# Mutating an antibody against a DUF1508 protein

The target is a DUF1508 domain-containing protein from Bacteroidota. Its site comprises a largely polar helix and the following loop, the C-terminal helix and tail, and an N-terminal strand. All structures and outcomes here are computational predictions, not assay results.

Target sequence: MIRILENKNVGYYFILEAQSGQTLLKSINFTNKVAVQKAIDSLHNLSFNRNHFERKTNNTGQFFFNLNDDTAKLIGTSQLYDSEMGMENGIKNLTNRIILLKEENNL

Starting antibody Fv: VH: EVKLQQSGAELVKPGASVKLSCTASGFTFTGHLMHWVKQRPGQGLEWIGRIFAFTQKAKYDPKFQGKATITVDMYSNIAYLRLTSLTSEDTAVYYCGRLAFITSPDLWGAGTTVTVSS VL: DIELTQSPSSVPVTLGESVSISCRSSTSLEKNSFNTPLYWFLQRPGQSPQLLIYYASLRYSGVSDRFSGSGSGTDFTLRISRVEAGDFGVYYCLQLGPSTDTFGSGTKLEIK

Here is the predicted structure of the unmutated complex.
């Protein structure tokens, strides 16, 4: 599900988890809980008829992705994956989780 | 301009069916839940159901199961409410709406009056 | 099968007074991670519903600070300070659920 966490020296962020508890997305940091509330709420605006994902590779060959809003602003970053297929499955899982959360009024 | 335009008033006979439309403009229709609401003369608001345009899945209040069917045409950005086996209890104003998020305003149509004449 | 019972069903109010409207859910409203799915609307005669409060306590943009929402679980309150002539009409709470949404029974605010 979605959990809000405090990073004491930086602010607040949310994580979006799979049913397994695996982190699918970690948001950027926000100054307060209201800003996090707005960020979670903004997921309602993702249409998924267009690409919101930026696929990346780190210096050790691991894969990850960024989720961007409709103005190309960063919402958050995925966990690290050991394969491109793992990252693509992560994108599908995150997309389906957000769709379900919207459909069930759980954002 | 962001708005919801509803179809015109309907006068129908008992036992017939009617299909009401709600045209969205100025926003990304597929990312939103669209709601249909009934209001009988002098009475309160009743939630009929909602549809998530992206998945085309609708959910209904149990009282409207079998009475109402909600669909959406994503190409034309039109949501529909079909009512079947009409009776005098179906005489009402029907609203379509999109509920607000912190980042998105709520929108409501002006309503469509359906009159079931005997 | 969630029912929202509003009280009172009707209240006459003198201009400038304050009033509170209650919305009680038959079952506790389950939150998502943050956002209690409880909305407040005003419907003026002959008009579509107009949003006042969303997520139980957040004022919608352009809504006067005379309106405030509070509550959690099963009990929610809309408070209207310094009632003005434009405030009369019927107030509804709305809950959003995973399967069904529900309007409250309505509270009619009448200006004395």
């Amino acid at each position: 599900m979605i959990r809000i966490l405090e990073n004491k020296n930086v602010g607040y962020y949310f994580i979006l988890e799979a049913q397994s508890g695996q982190t699918l997305l970690k948001s950027i940091n926000f100054t307060n809980k209201v800003a996090v509330q707005k960020a979670i709420d903004s997921l309602h605006n993702l249409s998924f008829n267009r690409n919101h994902f930026e696929r990346k590779t780190n210096n050790t060959g691991q894969f990850f992705f960024n989720l961007n809003d409709d103005t190309a602003k960063l919402i958050g970053t995925s966990q690290l994956y050991d394969s491109e297929m793992g990252m693509e499955n992560g994108i599908k899982n995150l997309t389906n989780r957000i769709i379900l959360l919207k459909e069930e009024n759980n954002l | 301009e962001v708005k919801l335009q509803q179809s015109g008033a309907e006068l129908v006979k008992p036992g017939a069916s009617v299909k009401l439309s709600c045209t969205a403009s100025g926003f990304t229709f597929t990312g939103h839940l669209m709601h249909w609401v009934k209001q009988r003369p002098g009475q309160g608001l009743e939630w009929i159901g909602r549809i998530f345009a992206f998945t085309q899945k609708a959910k209904y209040d149990p009282k409207f199961q079998g009475k109402a069917t909600i669909t959406v045409d994503m190409y034309s950005n039109i949501a529909y409410l079909r009512l079947t086996s009409l009776t005098s209890e179906d005489t009402a104003v029907y609203y379509c709406g999109r509920l607000a998020f912190i980042t998105s305003p709520d929108l409501w149509g002006a309503g469509t009056t359906v009159t079931v004449s005997s | 099968d969630i029912e929202l019972t509003q009280s009172p069903s009707s209240v006459p109010v003198t201009l400038g007074e304050s009033v509170s409207i209650s919305c009680r859910s038959s079952t506790s409203l389950e939150k998502n991670s943050f956002n209690t799915p409880l909305y407040w609307f005003l419907q003026r005669p002959g008009q579509s519903p107009q949003l006042l409060i969303y997520y139980a306590s957040l004022r919608y943009s352009g809504v006067s600070d005379r309106f405030s929402g509070s509550g959690s679980g099963t009990d929610f309150t809309l408070r209207i300070s310094r009632v003005e002539a434009g405030d009369f009409g019927v107030y509804y709470c709305l809950q959003l659920g995973p399967s069904t949404d529900t309007f409250g029974s309505g509270t009619k605010l009448e200006i004395k």

HC and LC mark the binder's heavy and light chains, and residues without either prefix are the target's. Numbering runs sequentially along each chain.

Initially, CDR-H3 lies against Asp41, His44 and Asn45 on the polar helix, CDR-H2 covers Ile99, Lys102 and Glu103, and the light chain reaches both ends of the target. Each mutant is compared with the parent sequence, the best design so far.

## HC F101Y and LC F34V

Does this mutant gain or lose affinity? It gains predicted affinity and becomes the parent sequence.

In CDR-H3, HC Tyr101 adds a hydroxyl and stays against His44 but stops packing on Asp41. In CDR-L1, the smaller LC Val34 keeps the hydrophobic contact with Ile4 and leaves Gln37. Less nonpolar surface against polar side chains may help, though neither mutation can be credited alone.

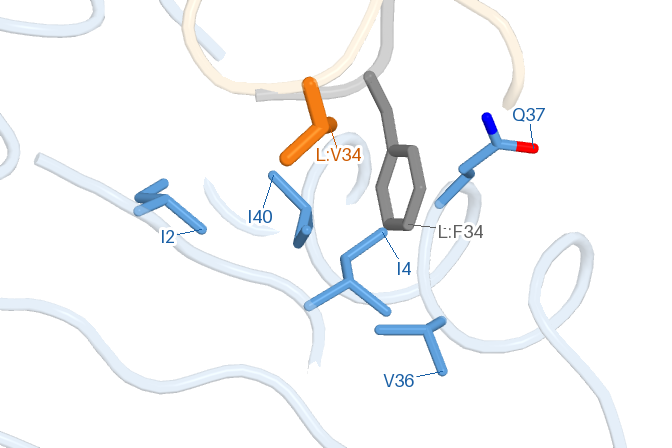
LC F34V, old side chain gray and new orange, with target Ile4, Gln37 and Ile40 in blue. Here and below, any dashes link polar atoms that lie close in one sampled model; the text counts only contacts that most of the models share.

## HC G31N, LC S33G and LC P37K

Are these mutations affinity-enhancing, affinity-reducing or neutral? They are predicted to be enhancing, and all are carried forward.

HC Gly31 in CDR-H1 only grazes the target, whereas asparagine hydrogen-bonds to the Asn45 backbone and rests against Ser47. In CDR-L1, LC Lys37 bonds to the backbone of Leu107, where proline has no lasting contact. These additions may outweigh losing the contacts of LC Ser33 with Ile2 and Asn106.

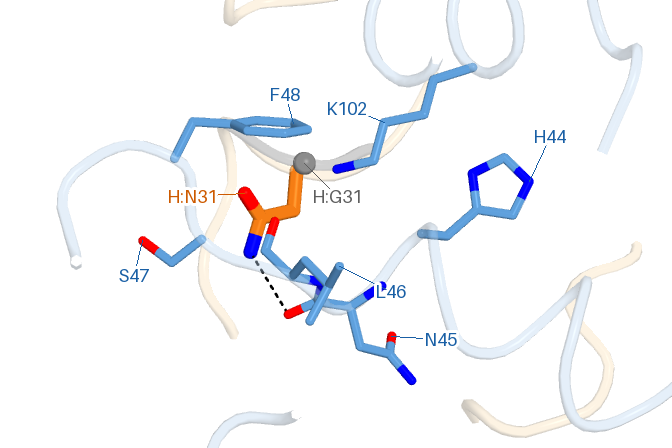
HC G31N beside target Asn45 and Ser47.

## HC R50Q and HC I102F

Is this mutant an upgrade or a downgrade for binding? A predicted downgrade.

HC Gln50 in CDR-H2 keeps arginine's hydrogen bond to the Glu103 backbone but lacks its positive charge, which plausibly suits this acidic stretch. The bulkier HC Phe102 adds Gln37 to isoleucine's contacts with Lys38 and Asp41, while HC Asn31 and HC His32 lose their bonds to Asn45.

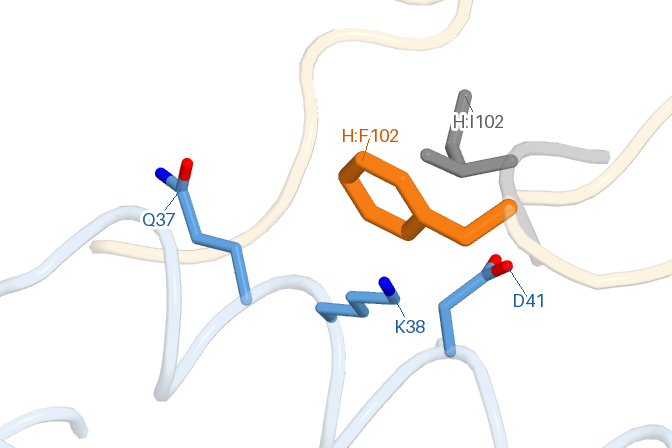
HC I102F beside target Gln37, Lys38 and Asp41.

## HC N31S and LC Y55R

Do these mutations make the association less stable? Yes, the modelled association weakens.

LC Arg55 in CDR-L2 keeps tyrosine's contact with Gln37 and adds a salt bridge to Asp41, but the HC Ile102 backbone loses its own bond to Asp41. HC Ser31 bonds to Leu46 and Lys102 instead of Asn45. The new polar contacts may displace better ones.

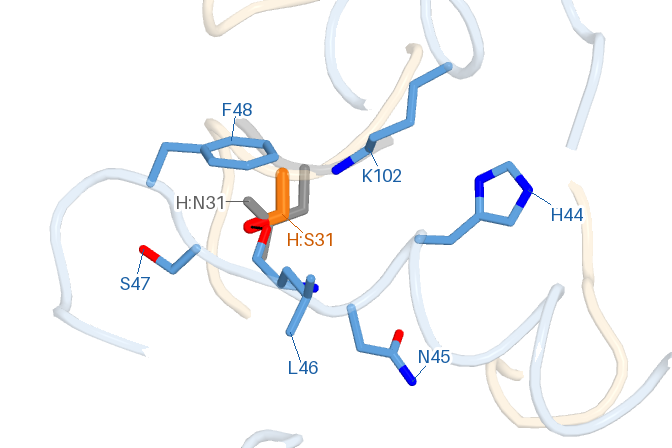
HC N31S beside target Asn45, Leu46 and Lys102.

## HC F52Y and LC P98R

Is this a stronger binder, a weaker one, or no change? Essentially no predicted change, so the parent sequence stays.

HC Tyr52 preserves the ring's packing on Ile99, Lys102 and Glu103 and adds a hydrogen bond to Lys102. In CDR-L3, LC Arg98 lies against Glu104, which proline only brushes. The added polar groups may just repay the cost of leaving water.

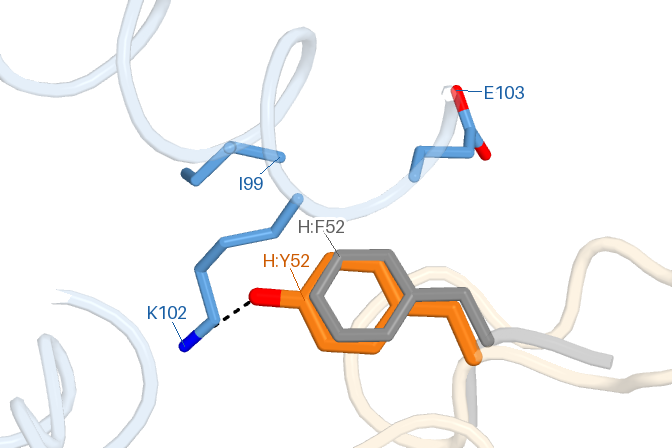
HC F52Y beside target Ile99, Lys102 and Glu103.

## HC I102V and LC P98S

Is affinity gained or lost here? Neither; predicted affinity is conserved, and the mutant is set aside.

The shorter HC Val102 gives up Lys38 but retains its packing and backbone bond with Asp41, suggesting that these matter more. LC Ser98 meets Glu104 more fully than proline does, with no evident benefit.

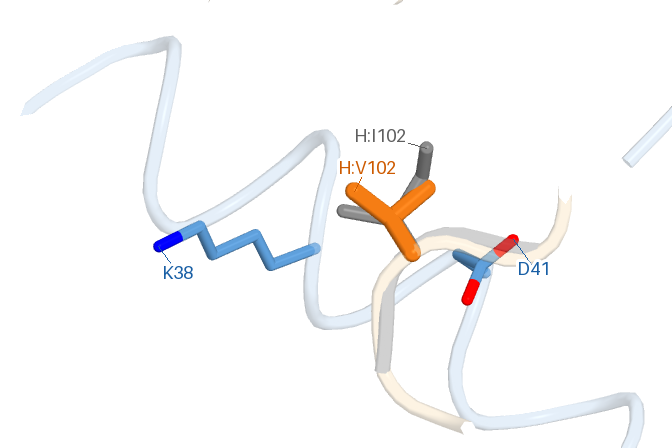
HC I102V beside target Lys38 and Asp41.

## HC F52Q and HC Y101V

Does this pair enhance affinity, reduce it or leave it alone? It reduces computed affinity.

HC Gln52 still touches Glu103 but loses the ring's contacts with Ile99 and Lys102. HC Val101 still meets His44, though with a smaller side chain. Broad aromatic faces probably suit one or both positions better.

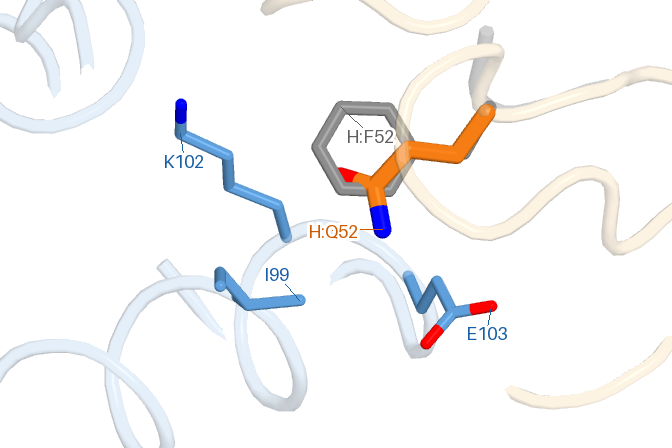
HC F52Q beside target Ile99, Lys102 and Glu103.

## HC T103K and LC D101W

For binding, is this an upgrade or a downgrade? A large predicted downgrade.

The mutant cannot be placed reliably on the target, so its contacts are unknown. In the parent sequence, HC Thr103 fits against Lys38 and Ser42 and hydrogen-bonds to Asp41 and Asn45, while LC Asp101 in CDR-L3 bonds to Asn105. Much larger side chains likely disrupt these close polar fits.

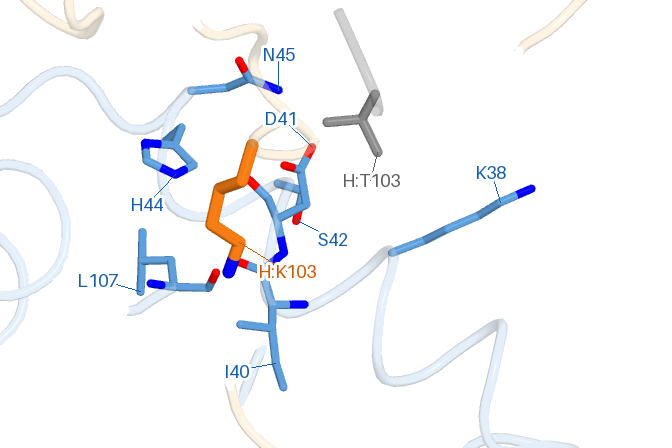
HC T103K laid onto the parent sequence's pose, near target Asp41, Ser42 and Asn45.

## HC N31F and HC I102N

Does this pair destabilise the complex? Yes, the association is predicted to be less stable.

HC Phe31 spreads over Ser47, Phe48 and Asn49, but its ring cannot make asparagine's hydrogen bond to Asn45. HC Asn102 holds Asp41 but leaves Lys38, and the neighbouring HC Thr103 loses its backbone bond to Asp41. Extra packing apparently fails to compensate.

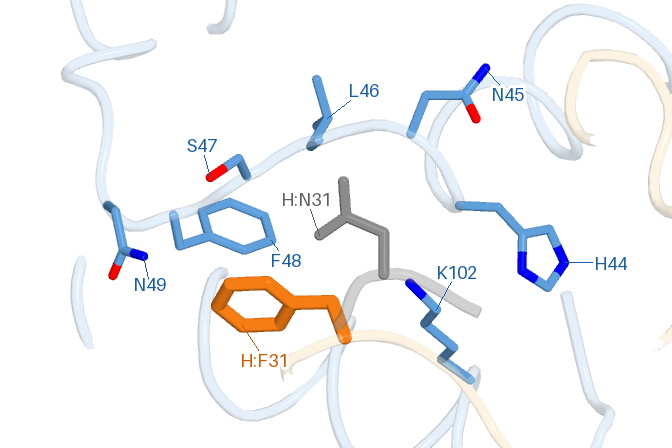
HC N31F beside target Asn45, Ser47, Phe48 and Asn49.

## HC Y101T and HC S104G

Where does this mutant belong: stronger, weaker or unchanged? It is modelled as a far weaker binder.

HC Thr101 still contacts His44, but HC Gly104 lacks the hydroxyl with which serine can bond to Asn45. HC Asn31 and HC His32 also lose their bonds to Asn45, suggesting that a network shared by CDR-H1 and CDR-H3 comes apart.

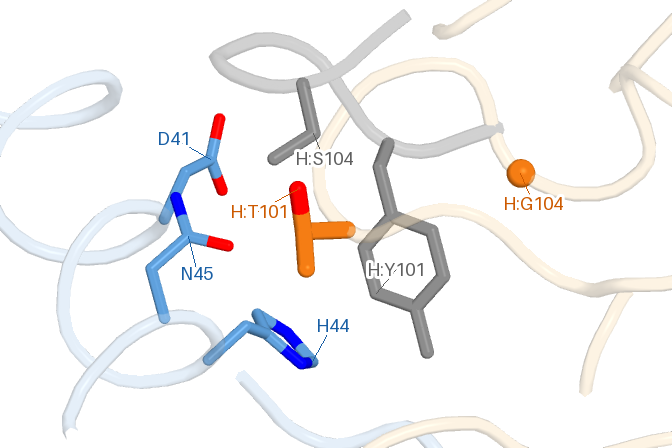
HC Y101T and HC S104G beside target Asp41, His44 and Asn45.

## LC G33D and LC P98V

Does this mutant gain or lose affinity? It gains computed affinity and becomes the parent sequence.

LC Val98 settles against Glu104, which proline only skims. Unlike glycine, LC Asp33 faintly touches Arg3, Ile4 and Lys33, so its negative charge may complement the basic residues there. Gln37 now bonds to the LC Val34 backbone instead of LC Asn35. These modest changes only partly explain the gain.

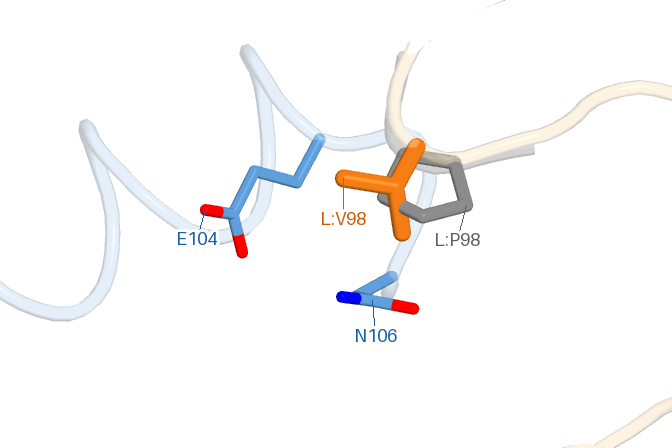
LC P98V beside target Glu104 and Asn106.

## HC L33I and LC L58N

Is this pair affinity-enhancing, affinity-reducing or neutral? Neutral in the prediction, and it is not kept.

HC Ile33 in CDR-H1 packs against Lys102, which leucine merely grazes, while LC Asn58 in CDR-L2 drops a hydrophobic contact with target Val34. CDR-H1 loses its bonds to Asn45, but HC Phe52 and HC Phe54 reach Phe48, perhaps offsetting the losses.

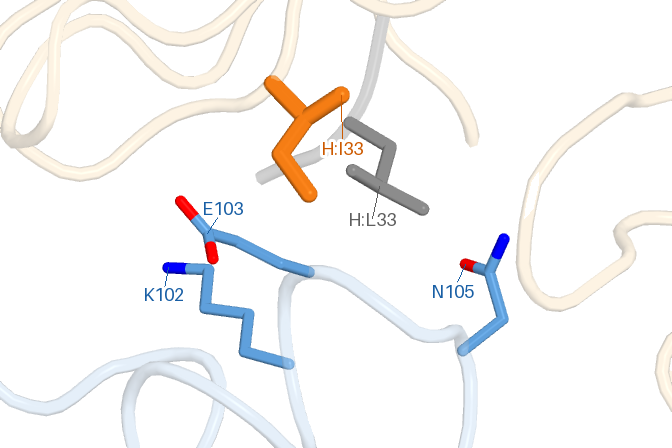
HC L33I beside target Lys102, Glu103 and Asn105.

## HC R50H and LC Y54R

Do these mutations upgrade or downgrade binding? They downgrade predicted binding sharply.

The shorter HC His50 loses arginine's bond to the Glu103 backbone, and HC Phe52 slips off Ile99. In the framework, LC Tyr54 lightly touches Lys38; arginine finds no stable partner and may be repelled by that lysine. Either mutation could be responsible.

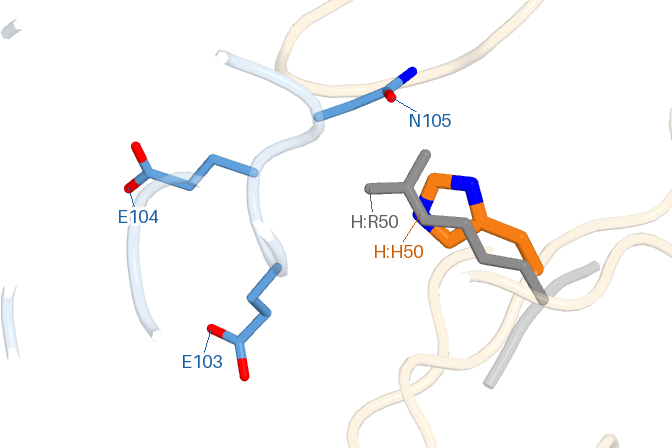
HC R50H beside target Glu103, Glu104 and Asn105.

## HC L33Q and HC S104G

Does the association become less stable? Yes, it is expected to be far less stable.

HC Gln33 makes hydrogen bonds that leucine's side chain cannot, to Asn105 and the Lys102 backbone. However, HC Gly104 and HC Asn31 both let go of Asn45. Both mutants carrying HC S104G fare very poorly, which implicates the missing serine, although it is never changed alone.

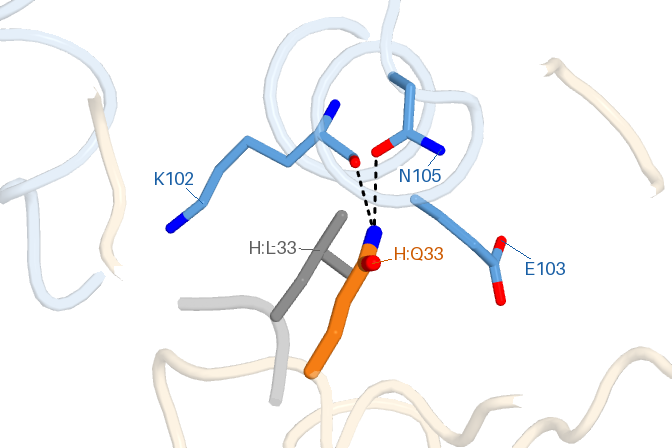
HC L33Q beside target Lys102, Glu103 and Asn105.

## HC F54L, HC Y101G and LC D33G

Stronger binder, weaker binder or no change? A much weaker predicted binder.

HC Leu54 in CDR-H2 preserves phenylalanine's contact with Ile99, but HC Gly101 has no side chain to cover His44, and CDR-H1 loses its bonds to Asn45. LC Gly33 removes the negative charge near Arg3 and Lys33. The missing tyrosine is a plausible cause, but the effects cannot be separated.

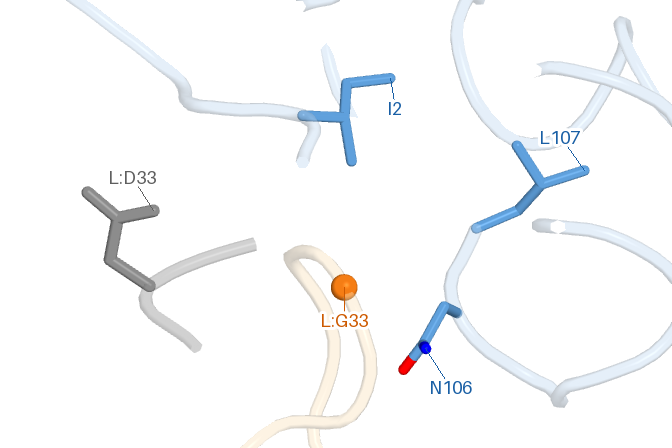
LC D33G, with the old binder laid onto the new pose, near target Ile2, Asn106 and Leu107.

## What this target wants

The best design carries HC G31N and HC F101Y with LC S33D, LC F34V, LC P37K and LC P98V, and is predicted to bind far better than the start.

Final sequence: VH: EVKLQQSGAELVKPGASVKLSCTASGFTFTNHLMHWVKQRPGQGLEWIGRIFAFTQKAKYDPKFQGKATITVDMYSNIAYLRLTSLTSEDTAVYYCGRLAYITSPDLWGAGTTVTVSS VL: DIELTQSPSSVPVTLGESVSISCRSSTSLEKNDVNTKLYWFLQRPGQSPQLLIYYASLRYSGVSDRFSGSGSGTDFTLRISRVEAGDFGVYYCLQLGVSTDTFGSGTKLEIK

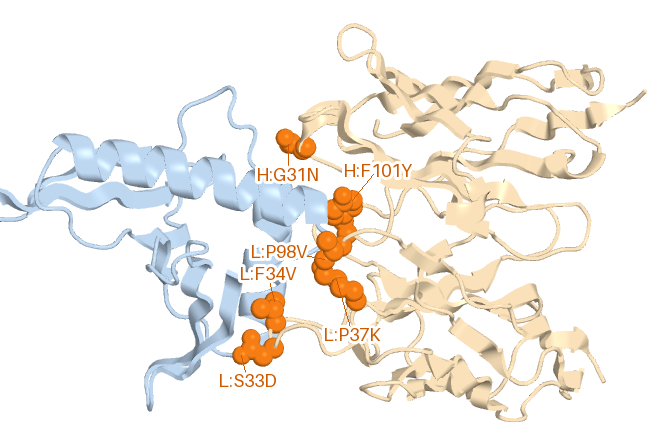
The final complex, target pale blue and binder pale orange, with side chains that differ from the start as orange spheres.

Because every mutant combines mutations, preferences at single positions are inferences. The predictions favor compact hydrogen-bonding residues around Asp41 and Asn45: HC Thr103, HC Ser104 and HC Asn31, supported by HC His32. Beside them, they favor an aromatic ring at HC 101 against His44, and isoleucine or valine at HC 102.

On the C-terminal helix, they favor HC Arg50 and an aromatic ring at HC 52. The preferred light chain sets LC Val34 against Ile2, Ile4 and Ile40, LC Val98 against Glu104, and LC Asp33 near basic residues, while LC Lys37 and LC Asp101 bond to the tail.

The predictions argue against glycine at HC 101 or HC 104, bulky replacements at HC 102, HC 103 or LC 101, and new contacts made at the expense of the network around Asp41 and Asn45.